# Redesigning a nanobody against 6-O-methylguanine DNA methyltransferase

The target was 6-O-methylguanine DNA methyltransferase from Chloroflexales, possibly a single domain of it.

Target sequence: MDVTPPLYARIYLLCGQIPSGMVTSYGDVAAMVGGGCDARTVGEALRAIGEHAPDVPWQRIVSQDGVISTRGLEQRRLLESEGVAFDRRARVLMLYHRWGGPGAEFAAAHRFGPPPPHDDAPEQLELF

Starting nanobody, numbered sequentially along the chain: QVQLQESGGGLVQAGGSLRLSCAASGSSGSIDIAGWYRQAPGKQREFVAISVEGKGNYAGSVKGRFTISRDNAKNTVYLQMNSLEPEDTAVYYCNVEISSRIYWGQGTQVTVSA

Predicted structure:
């Protein structure tokens, strides 16, 4: 069993903060982790979970457009058990389930950045 | 201009019930998708329920206790909350999608005492 790479450990720590019923993207995780992390590295870390961090909620990480993996029958089942809704093309409804990032104290304590803004929606969002 | 008015929050003892309402005004369109979220002090906002095509989906912690519904004639979304627990204490927010635009309410406080 290999020692967990430091970058993977940061990815796992952040992903552990995603609440049930919420999701984020590989790219959003990479942006919050920082330090040159990219979406590919996040995917590699998640593929290695069983050896390093079996309790990380890997199912809550999807593509930017809400696409789940090609082996995603288990991923979809887990997300549906958490209340995550899918559209007619079997994509997660990202506008309703996208995670807004860890709490500010957690982010500061562990040096995570904010999630990137999501401006791919054609509609206006009303602020609270 | 669409505005959401949330109501129905308050103080209730454990085991009790509340019904939250979220009324949309200022639009001629009907609600396509509606959701409820909550945020406790010091915690992240979390998903509670969503209504898509007349079907409710629920977070595991509230399944069997909470029911989302809506009255399209009134452009109003409801969250019926039964068997409330202290862990349900939070500010509850609704959102709705009307004419491909998403709107958020200002929140209503729910406090469940032991």
């Amino acid at each position: 069993m290999d020692v967990t790479p430091p970058l993977y450990a940061r990815i796992y720590l952040l992903c552990g903060q995603i609440p049930s019923g919420m999701v984020t993207s590989y790219g959003d995780v990479a942006a919050m982790v920082g330090g040159g992390c990219d979406a590919r590295t996040v995917g590699e870390a998640l593929r290695a979970i069983g050896e390093h961090a079996p309790d990380v909620p890997w199912q809550r990480i999807v593509s930017q457009d809400g696409v789940i993996s090609t082996r995603g029958l288990e991923q979809r089942r887990l997300l549906e058990s958490e209340g995550v809704a899918f559209d007619r093309r079997a994509r997660v409804l990202m506008l309703y389930h996208r995670w807004g990032g860890p709490g500010a104290e957690f982010a500061a304590a562990h040096r995570f950045g904010p999630p990137p803004p999501h401006d791919d929606a054609p509609e206006q969002l009303e602020l609270f | 201009q669409v505005q959401l008015q949330e109501s129905g929050g308050g103080l209730v003892q454990a085991g009790g019930s509340l019904r939250l309402s979220c009324a949309a005004s200022g639009s001629s369109g009907s609600i396509d998708i509606a959701g409820w979220y909550r945020q406790a002090p010091g915690k992240q906002r979390e998903f509670v329920a969503i209504s898509v095509e007349g079907k409710g989906n629920y977070a595991g912690s509230v399944k069997g206790r909470f029911t989302i519904s809506r009255d399209n004639a009134k452009n109003t979304v409801y969250l019926q909350m039964n068997s409330l627990e202290p862990e349900d204490t939070a500010v509850y927010y609704c959102n709705v999608e009307i004419s491909s635009r998403i709107y958020w309410g200002q929140g209503t406080q729910v406090t469940v005492s032991a």

The structures here were computed, and every effect I report rests on how a structure prediction model scored the interface, not on a measurement.

## Ile33Phe, Tyr58Lys and Tyr103Phe

The first candidate changed one residue in each CDR: Ile33Phe in CDR1, Tyr58Lys in CDR2 and Tyr103Phe in CDR3. Together they were predicted to leave the binder's hold on the target much looser than in the starting design, so the start remained the current lead. There, the binder's Ile33 lay against the target's Tyr96, Tyr58 only grazed Ser81, Glu82 and Gly83, and Tyr103 had no lasting contact. The candidate's placement was too uncertain to read new contacts, so the fault can't be assigned to any one replacement.

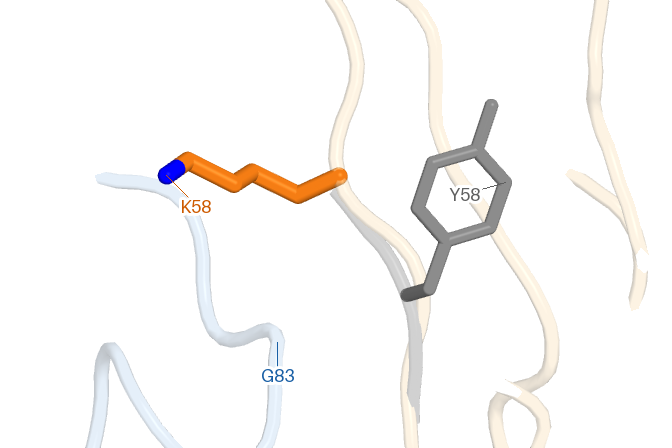
Close-up of Tyr58Lys, laid onto the earlier design's pose, near the target's Gly83; old side chain gray, new one orange, target residues blue. In every panel, a dashed line is a polar contact in that particular model; some don't hold up in repeat predictions, and the text doesn't count them.

## Asn57Lys and Ser100Asn

Next came Asn57Lys in CDR2 with Ser100Asn in CDR3. Next to the current lead, this variant was predicted to bind the target worse, and it was set aside. The binder's Asn57 had rested on the target's Gly83, while Ser100 had no steady partner. Again the model gave no placement it could trust, so the contacts offer no explanation.

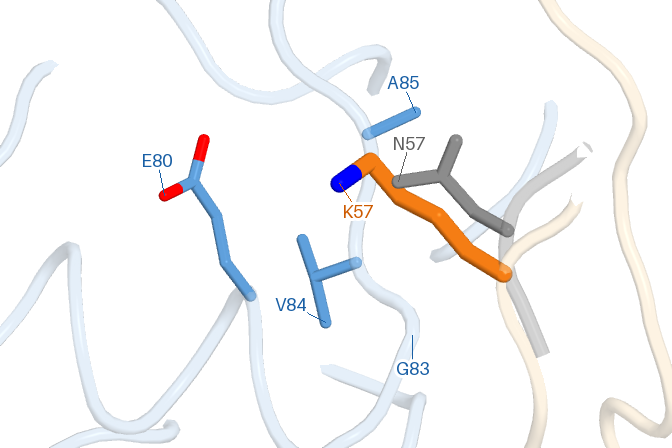
Close-up of Asn57Lys near the target's Glu80, Gly83, Val84 and Ala85.

## Asn57Arg and Ala59Pro

This candidate paired two CDR2 replacements, Asn57Arg and Ala59Pro. Modeling suggested that, with both in place, the binder gained affinity for the target, and the pair was carried forward. Arg57 covered the target's Ala85 as well as Gly83. Pro59 settled on Ser20, where Ala59 had only brushed Glu82 and Gly83. The binder's unchanged Arg45 also came to rest on Pro122. The likely reason is broader coverage by two larger side chains, though their shares can't be separated.

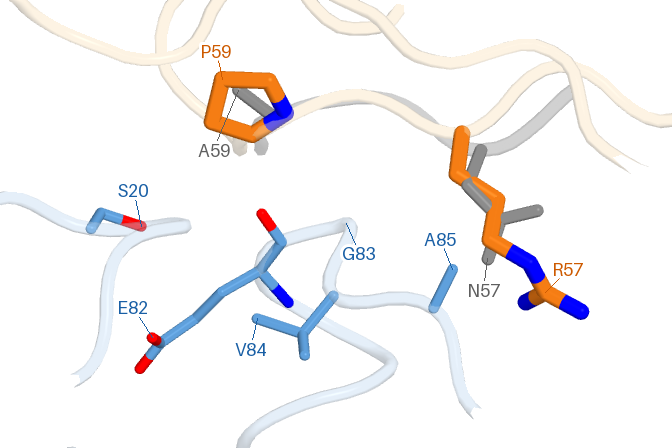
Close-up of Asn57Arg and Ala59Pro near the target's Ser20, Glu82, Gly83, Val84 and Ala85.

## Tyr58Asn and Glu97Leu

Now Tyr58Asn in CDR2 was joined by Glu97Leu in CDR3. Here is the call: predicted binding was down, and the current lead stayed. Residue 58 kept its backbone-to-backbone hydrogen bond with the target's Gly83. Glu97, however, had hydrogen-bonded to Tyr96, and Leu97 lay on Leu125 instead. Leucine's side chain can't hydrogen-bond, which may have contributed. The binder's Arg45 and Trp104 also came away from Pro122, while Ile33 picked up Phe128.

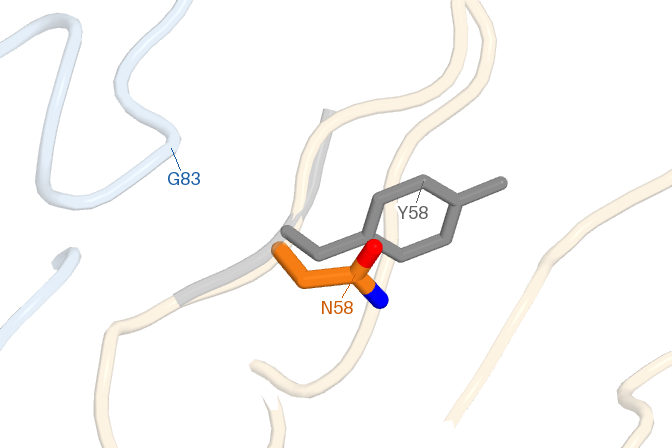
Close-up of Tyr58Asn near the target's Gly83.

## Tyr58Met and Asn95His

The next pair was Tyr58Met in CDR2 and Asn95His in CDR3. It was predicted to leave the binder's hold much looser than the current lead's, and it was dropped. Met58 lost the backbone hydrogen bond to the target's Gly83 and kept only slight contact there. His95 still rested on Tyr96, as Asn95 had. In CDR3 and just beyond, Ile102 left Tyr96 and Trp104 left Pro122, both moving onto Leu125. Losing the aromatic ring at 58 may have hurt, but the pair doesn't isolate it.

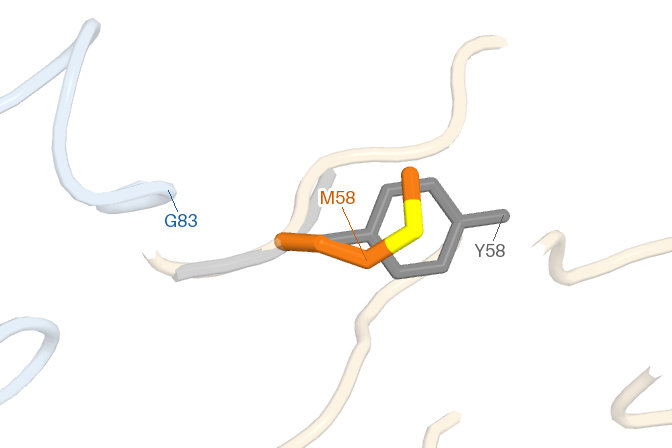
Close-up of Tyr58Met near the target's Gly83.

## Tyr58Thr and Glu97Tyr

Here Tyr58Thr was combined with Glu97Tyr. Next to the current lead, the variant was predicted to bind the target far worse, so it went no further. Thr58 lost the backbone hydrogen bond to the target's Gly83. Tyr97 gave up Glu97's hydrogen bond to Tyr96 and lay on Leu125. The binder's Lys63 also lost its bond to the backbone of Ser81, and Arg45 and Trp104 lost Pro122. With so much lost at once, neither replacement can be singled out.

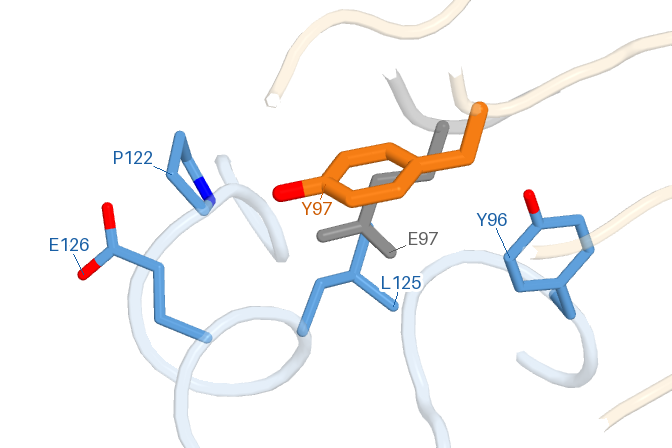
Close-up of Glu97Tyr near the target's Tyr96, Pro122, Leu125 and Glu126.

## Arg57Gln

This was a single replacement, Arg57Gln, in CDR2. Modeling suggested that the binder lost affinity for the target, and Arg57 was kept. Gln57 did gain hydrogen bonds to the backbone of the target's Gly83 and Val84, and it still touched Gly83. What it gave up was Ala85. The shorter side chain's smaller reach may have outweighed its new polar contacts.

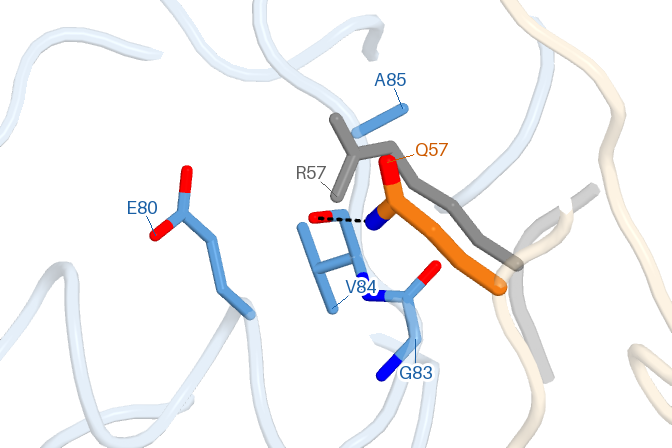
Close-up of Arg57Gln near the target's Glu80, Gly83, Val84 and Ala85.

## Glu53Asp, Tyr58Lys and Ile102Met

Three replacements came together here: Glu53Asp and Tyr58Lys in CDR2, and Ile102Met in CDR3. Here is the call: predicted binding was sharply down, and the current lead held its place. In that lead, the binder's Glu53 formed a salt bridge with the target's Arg88, Tyr58 held Gly83 through its backbone, and Ile102 sat against Leu95 and Tyr96. The candidate had no dependable placement, so the cause stays open.

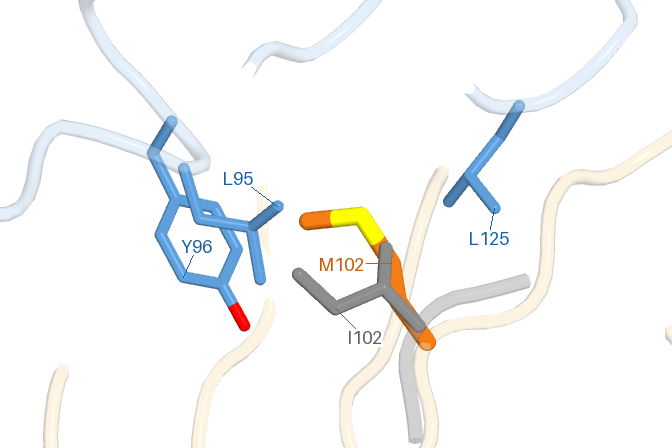
Close-up of Ile102Met near the target's Leu95, Tyr96 and Leu125.

## Ile50Leu, Glu53Asp and Tyr58Phe

All three of these replacements were in CDR2: Ile50Leu, Glu53Asp and Tyr58Phe. They were predicted to leave the binder's hold on the target tighter than before, and all three were carried forward. Leu50 stayed on the target's Tyr96 but left Ala85. Asp53 lost the salt bridge with Arg88. Phe58 kept the backbone hydrogen bond to Gly83. On paper that is a net loss of contacts, so they don't explain the gain.

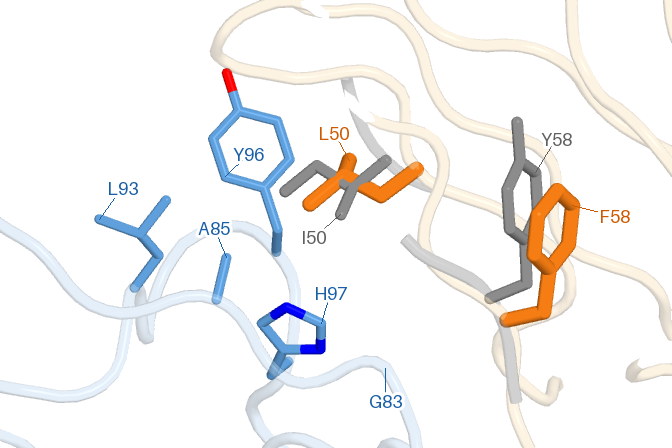
Close-up of Ile50Leu and Tyr58Phe near the target's Gly83, Ala85, Leu93, Tyr96 and His97.

## Leu50Ile and Pro59Ala

This candidate reversed two earlier changes, with Leu50Ile and Pro59Ala. Next to the current lead, it was predicted to bind the target worse, and Leu50 and Pro59 stayed. Ile50 regained the target's Ala85 and kept Tyr96. Ala59 lost Ser20 and only skimmed Glu82, and the binder's Trp104 left Pro122. Alanine's smaller surface may be part of the reason.

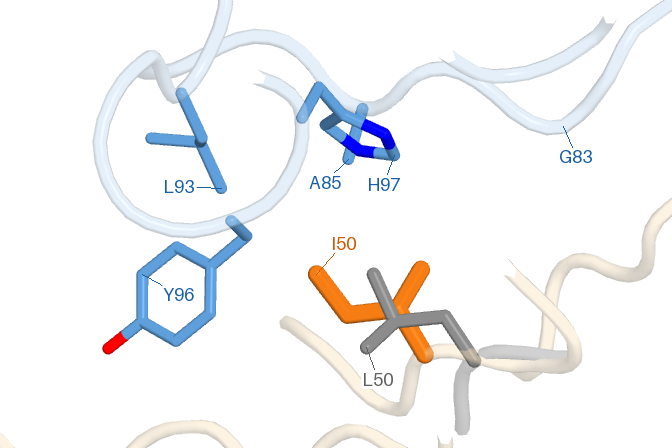
Close-up of Leu50Ile near the target's Gly83, Ala85, Leu93, Tyr96 and His97.

## Phe58Tyr

Phe58Tyr was tested alone. Modeling suggested that the binder retained about the same affinity for the target, so the current lead was left unchanged. Tyr58 lost the modelled backbone hydrogen bond to the target's Gly83, keeping light contact with Ser81, Glu82 and Gly83. Both side chains are aromatic, which may be why the swap mattered so little.

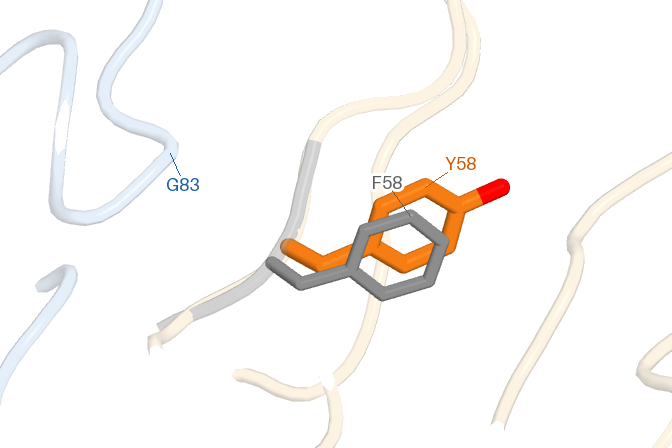
Close-up of Phe58Tyr near the target's Gly83.

## Arg57Ser and Glu97His

Here Arg57Ser in CDR2 was paired with Glu97His in CDR3. The call: predicted binding was far down, and neither was kept. Ser57 held the target's Gly83 but lost Ala85. His97 traded the hydrogen bond to Tyr96 for contact with Leu125. The whole binder shifted, with Gln44 leaving Trp99 and Trp104 leaving Pro122. Serine is much smaller than arginine, which fits the lost coverage, but the two effects can't be separated.

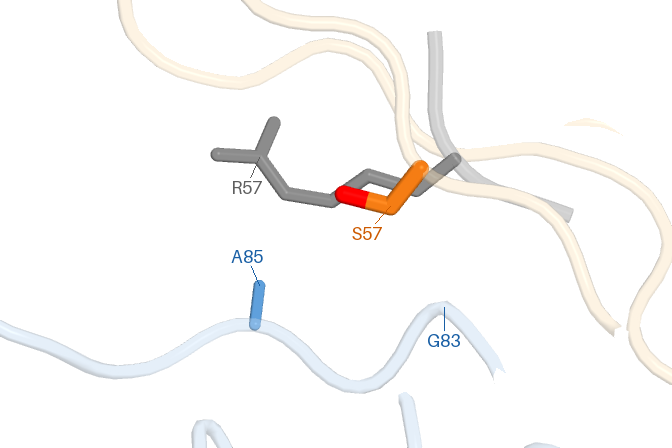
Close-up of Arg57Ser near the target's Gly83 and Ala85.

## Leu50Ile and Arg57Asn

Leu50Ile returned, this time with Arg57Asn. The pair was predicted to leave the binder's hold much looser than the current lead's, and it was rejected. Ile50 touched the target's Ala85 and Tyr96, but Asn57 kept only Gly83, and the binder's Pro59 came off Ser20. The shorter side chain at 57 is a plausible contributor.

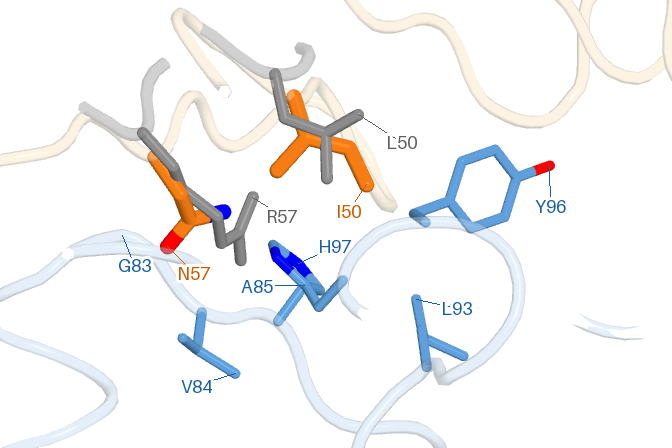
Close-up of Leu50Ile and Arg57Asn near the target's Gly83, Val84, Ala85, Leu93, Tyr96 and His97.

## Leu50Tyr, Arg57Trp and Asn95Ile

This candidate brought in larger side chains with Leu50Tyr and Arg57Trp, plus Asn95Ile in CDR3. Next to the current lead, it was predicted to bind the target far worse, and the lead stood. That lead had Leu50 on the target's Tyr96, Arg57 on Gly83 and Ala85, and Asn95 just grazing Tyr96. No reliable placement emerged for the candidate, so its contacts can't tell us why.

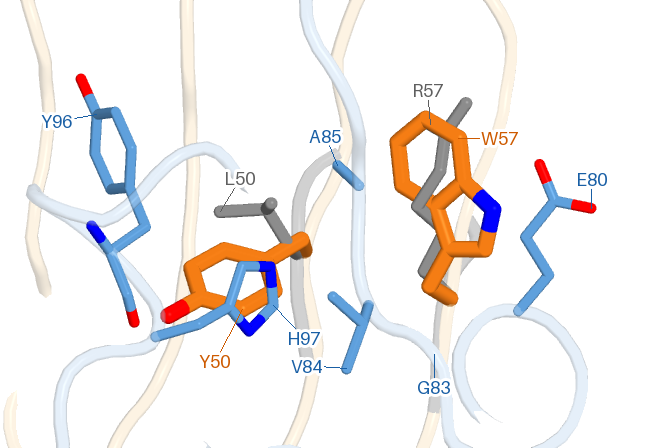
Close-up of Leu50Tyr and Arg57Trp, laid onto the earlier design's pose, near the target's Glu80, Gly83, Val84, Ala85, Tyr96 and His97.

## Val52Ile

Val52Ile was a single replacement in CDR2. Modeling suggested that the binder gained affinity for the target, and Ile52 was carried forward. Val52 had lightly touched the target's Ala85, and Ile52 lightly touched Leu93 too. The binder's Gln44 lost its contact with Pro102. A slightly larger hydrophobic side chain meeting another hydrophobic residue probably helped.

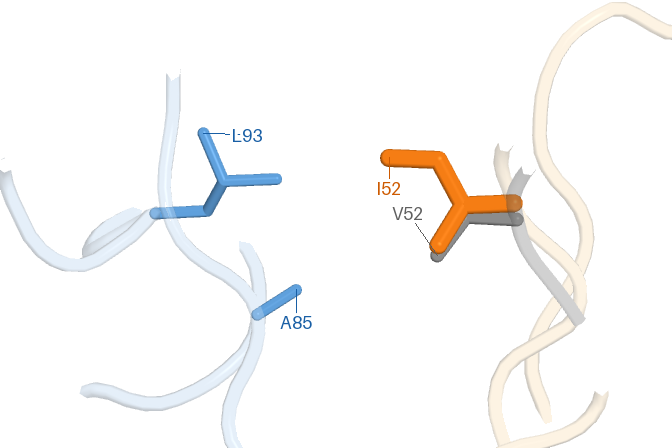
Close-up of Val52Ile near the target's Ala85 and Leu93.

## Ile33Asn

Back in CDR1, Ile33Asn was tried alone. The call: predicted binding was down, and Ile33 stayed. Asn33 made a hydrogen bond to the target's Tyr96 where Ile33 had lain against it. The binder's Ile52 gained firmer contact with Leu93 and Tyr96, but Gly60 lost its backbone hydrogen bond to Ser20. Swapping a hydrophobic side chain for a polar one beside an aromatic ring probably cost more than the new bond returned.

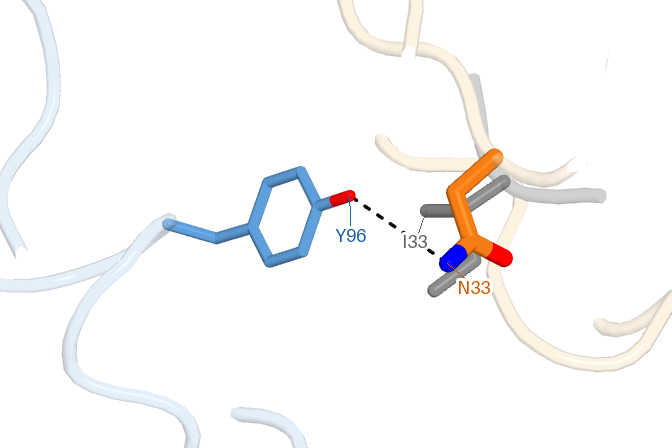
Close-up of Ile33Asn near the target's Tyr96.

## Asn95Asp and Tyr103Phe

Two CDR3 replacements came next, Asn95Asp and Tyr103Phe. They were predicted to leave the binder's hold on the target looser, and neither was adopted. Asp95 skimmed the target's Tyr96 just as Asn95 had, and Phe103 lost a faint contact with Leu127. Changes that small don't account for the result.

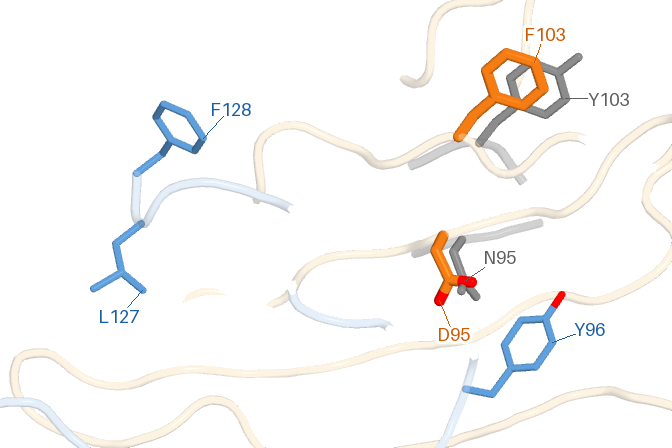
Close-up of Asn95Asp and Tyr103Phe near the target's Tyr96, Leu127 and Phe128.

## Ile33Phe, Pro59Glu and Asn95Arg

This candidate combined Ile33Phe in CDR1, Pro59Glu in CDR2 and Asn95Arg in CDR3. Next to the current lead, it was predicted to bind the target far worse, and it was discarded. Phe33 still lay on the target's Tyr96. Glu59 added a hydrogen bond to Ser20, and Arg95 gained contact with Leu95 and a bond to its backbone. Against that, the binder's Tyr37 left Pro122 and Gly60 lost its backbone bond to Ser20. Those losses seem too modest to explain so large a drop.

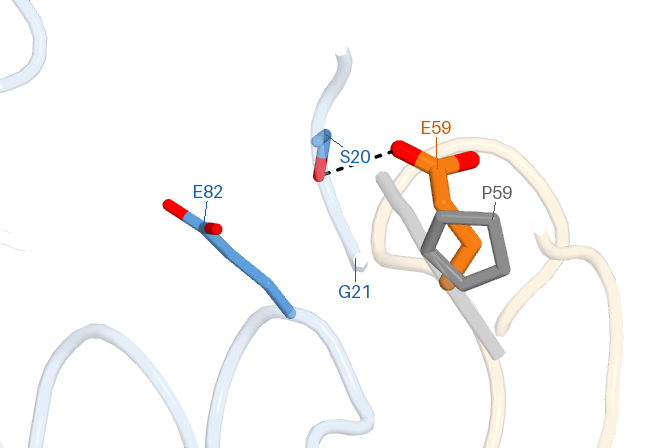
Close-up of Pro59Glu near the target's Ser20, Gly21 and Glu82.

## The best design overall

The best design was the one completed by Val52Ile. It also carried Ile50Leu, Glu53Asp, Asn57Arg, Tyr58Phe and Ala59Pro, and it was predicted to bind far better than the start.

Final sequence: QVQLQESGGGLVQAGGSLRLSCAASGSSGSIDIAGWYRQAPGKQREFVALSIDGKGRFPGSVKGRFTISRDNAKNTVYLQMNSLEPEDTAVYYCNVEISSRIYWGQGTQVTVSA

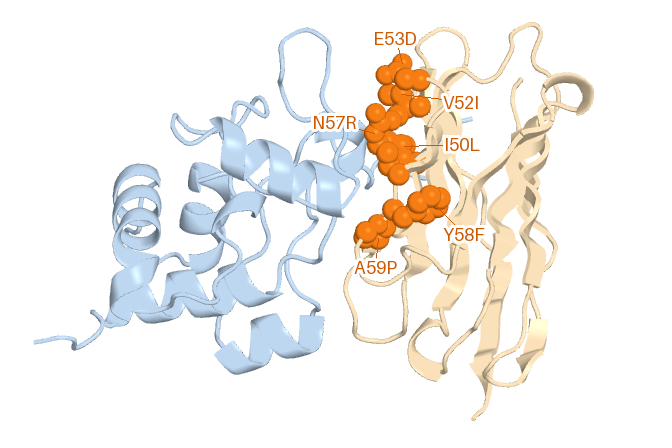
The whole final complex, target pale blue and binder pale orange, with the side chains that differ from the start as orange spheres.

## What this target wants from a binder

The predictions favored a hydrophobic center around the target's Tyr96. Ile33 suited it, and asparagine there was worse on its own. Leu50 also served, though isoleucine was never tested against it alone. At position 52, isoleucine beat valine in a direct comparison.

Along the target's Gly83 and Ala85, the predictions favored arginine at 57. Glutamine alone was worse, and serine, asparagine, lysine and tryptophan appeared only in losing combinations. Position 58 favored an aromatic residue, with phenylalanine and tyrosine about equal. Pro59 covered Ser20, and its alternatives lost only in company, so that preference is less certain.

In CDR3, Glu97 hydrogen-bonded to Tyr96. Leucine, tyrosine and histidine all lost that bond, always alongside another change. Ile102 rested on Leu95. No replacement of Asn95 appeared in a winning design, but none was tested alone.

The framework contributed too: Phe47 lay across Gly21, Met22, Gly83 and His97, Tyr37 met Tyr96 and Pro122, and Trp104 covered Pro122 and Leu125. The backbone of Gly60 held Ser20, while Lys63 held the backbone of Ser81.

What the predictions advise against is a polar residue at 33 or a shorter side chain at 57. They also urge caution about counting contacts: the salt bridge to Arg88 vanished in a design that improved, and new hydrogen bonds often came with weaker predicted binding.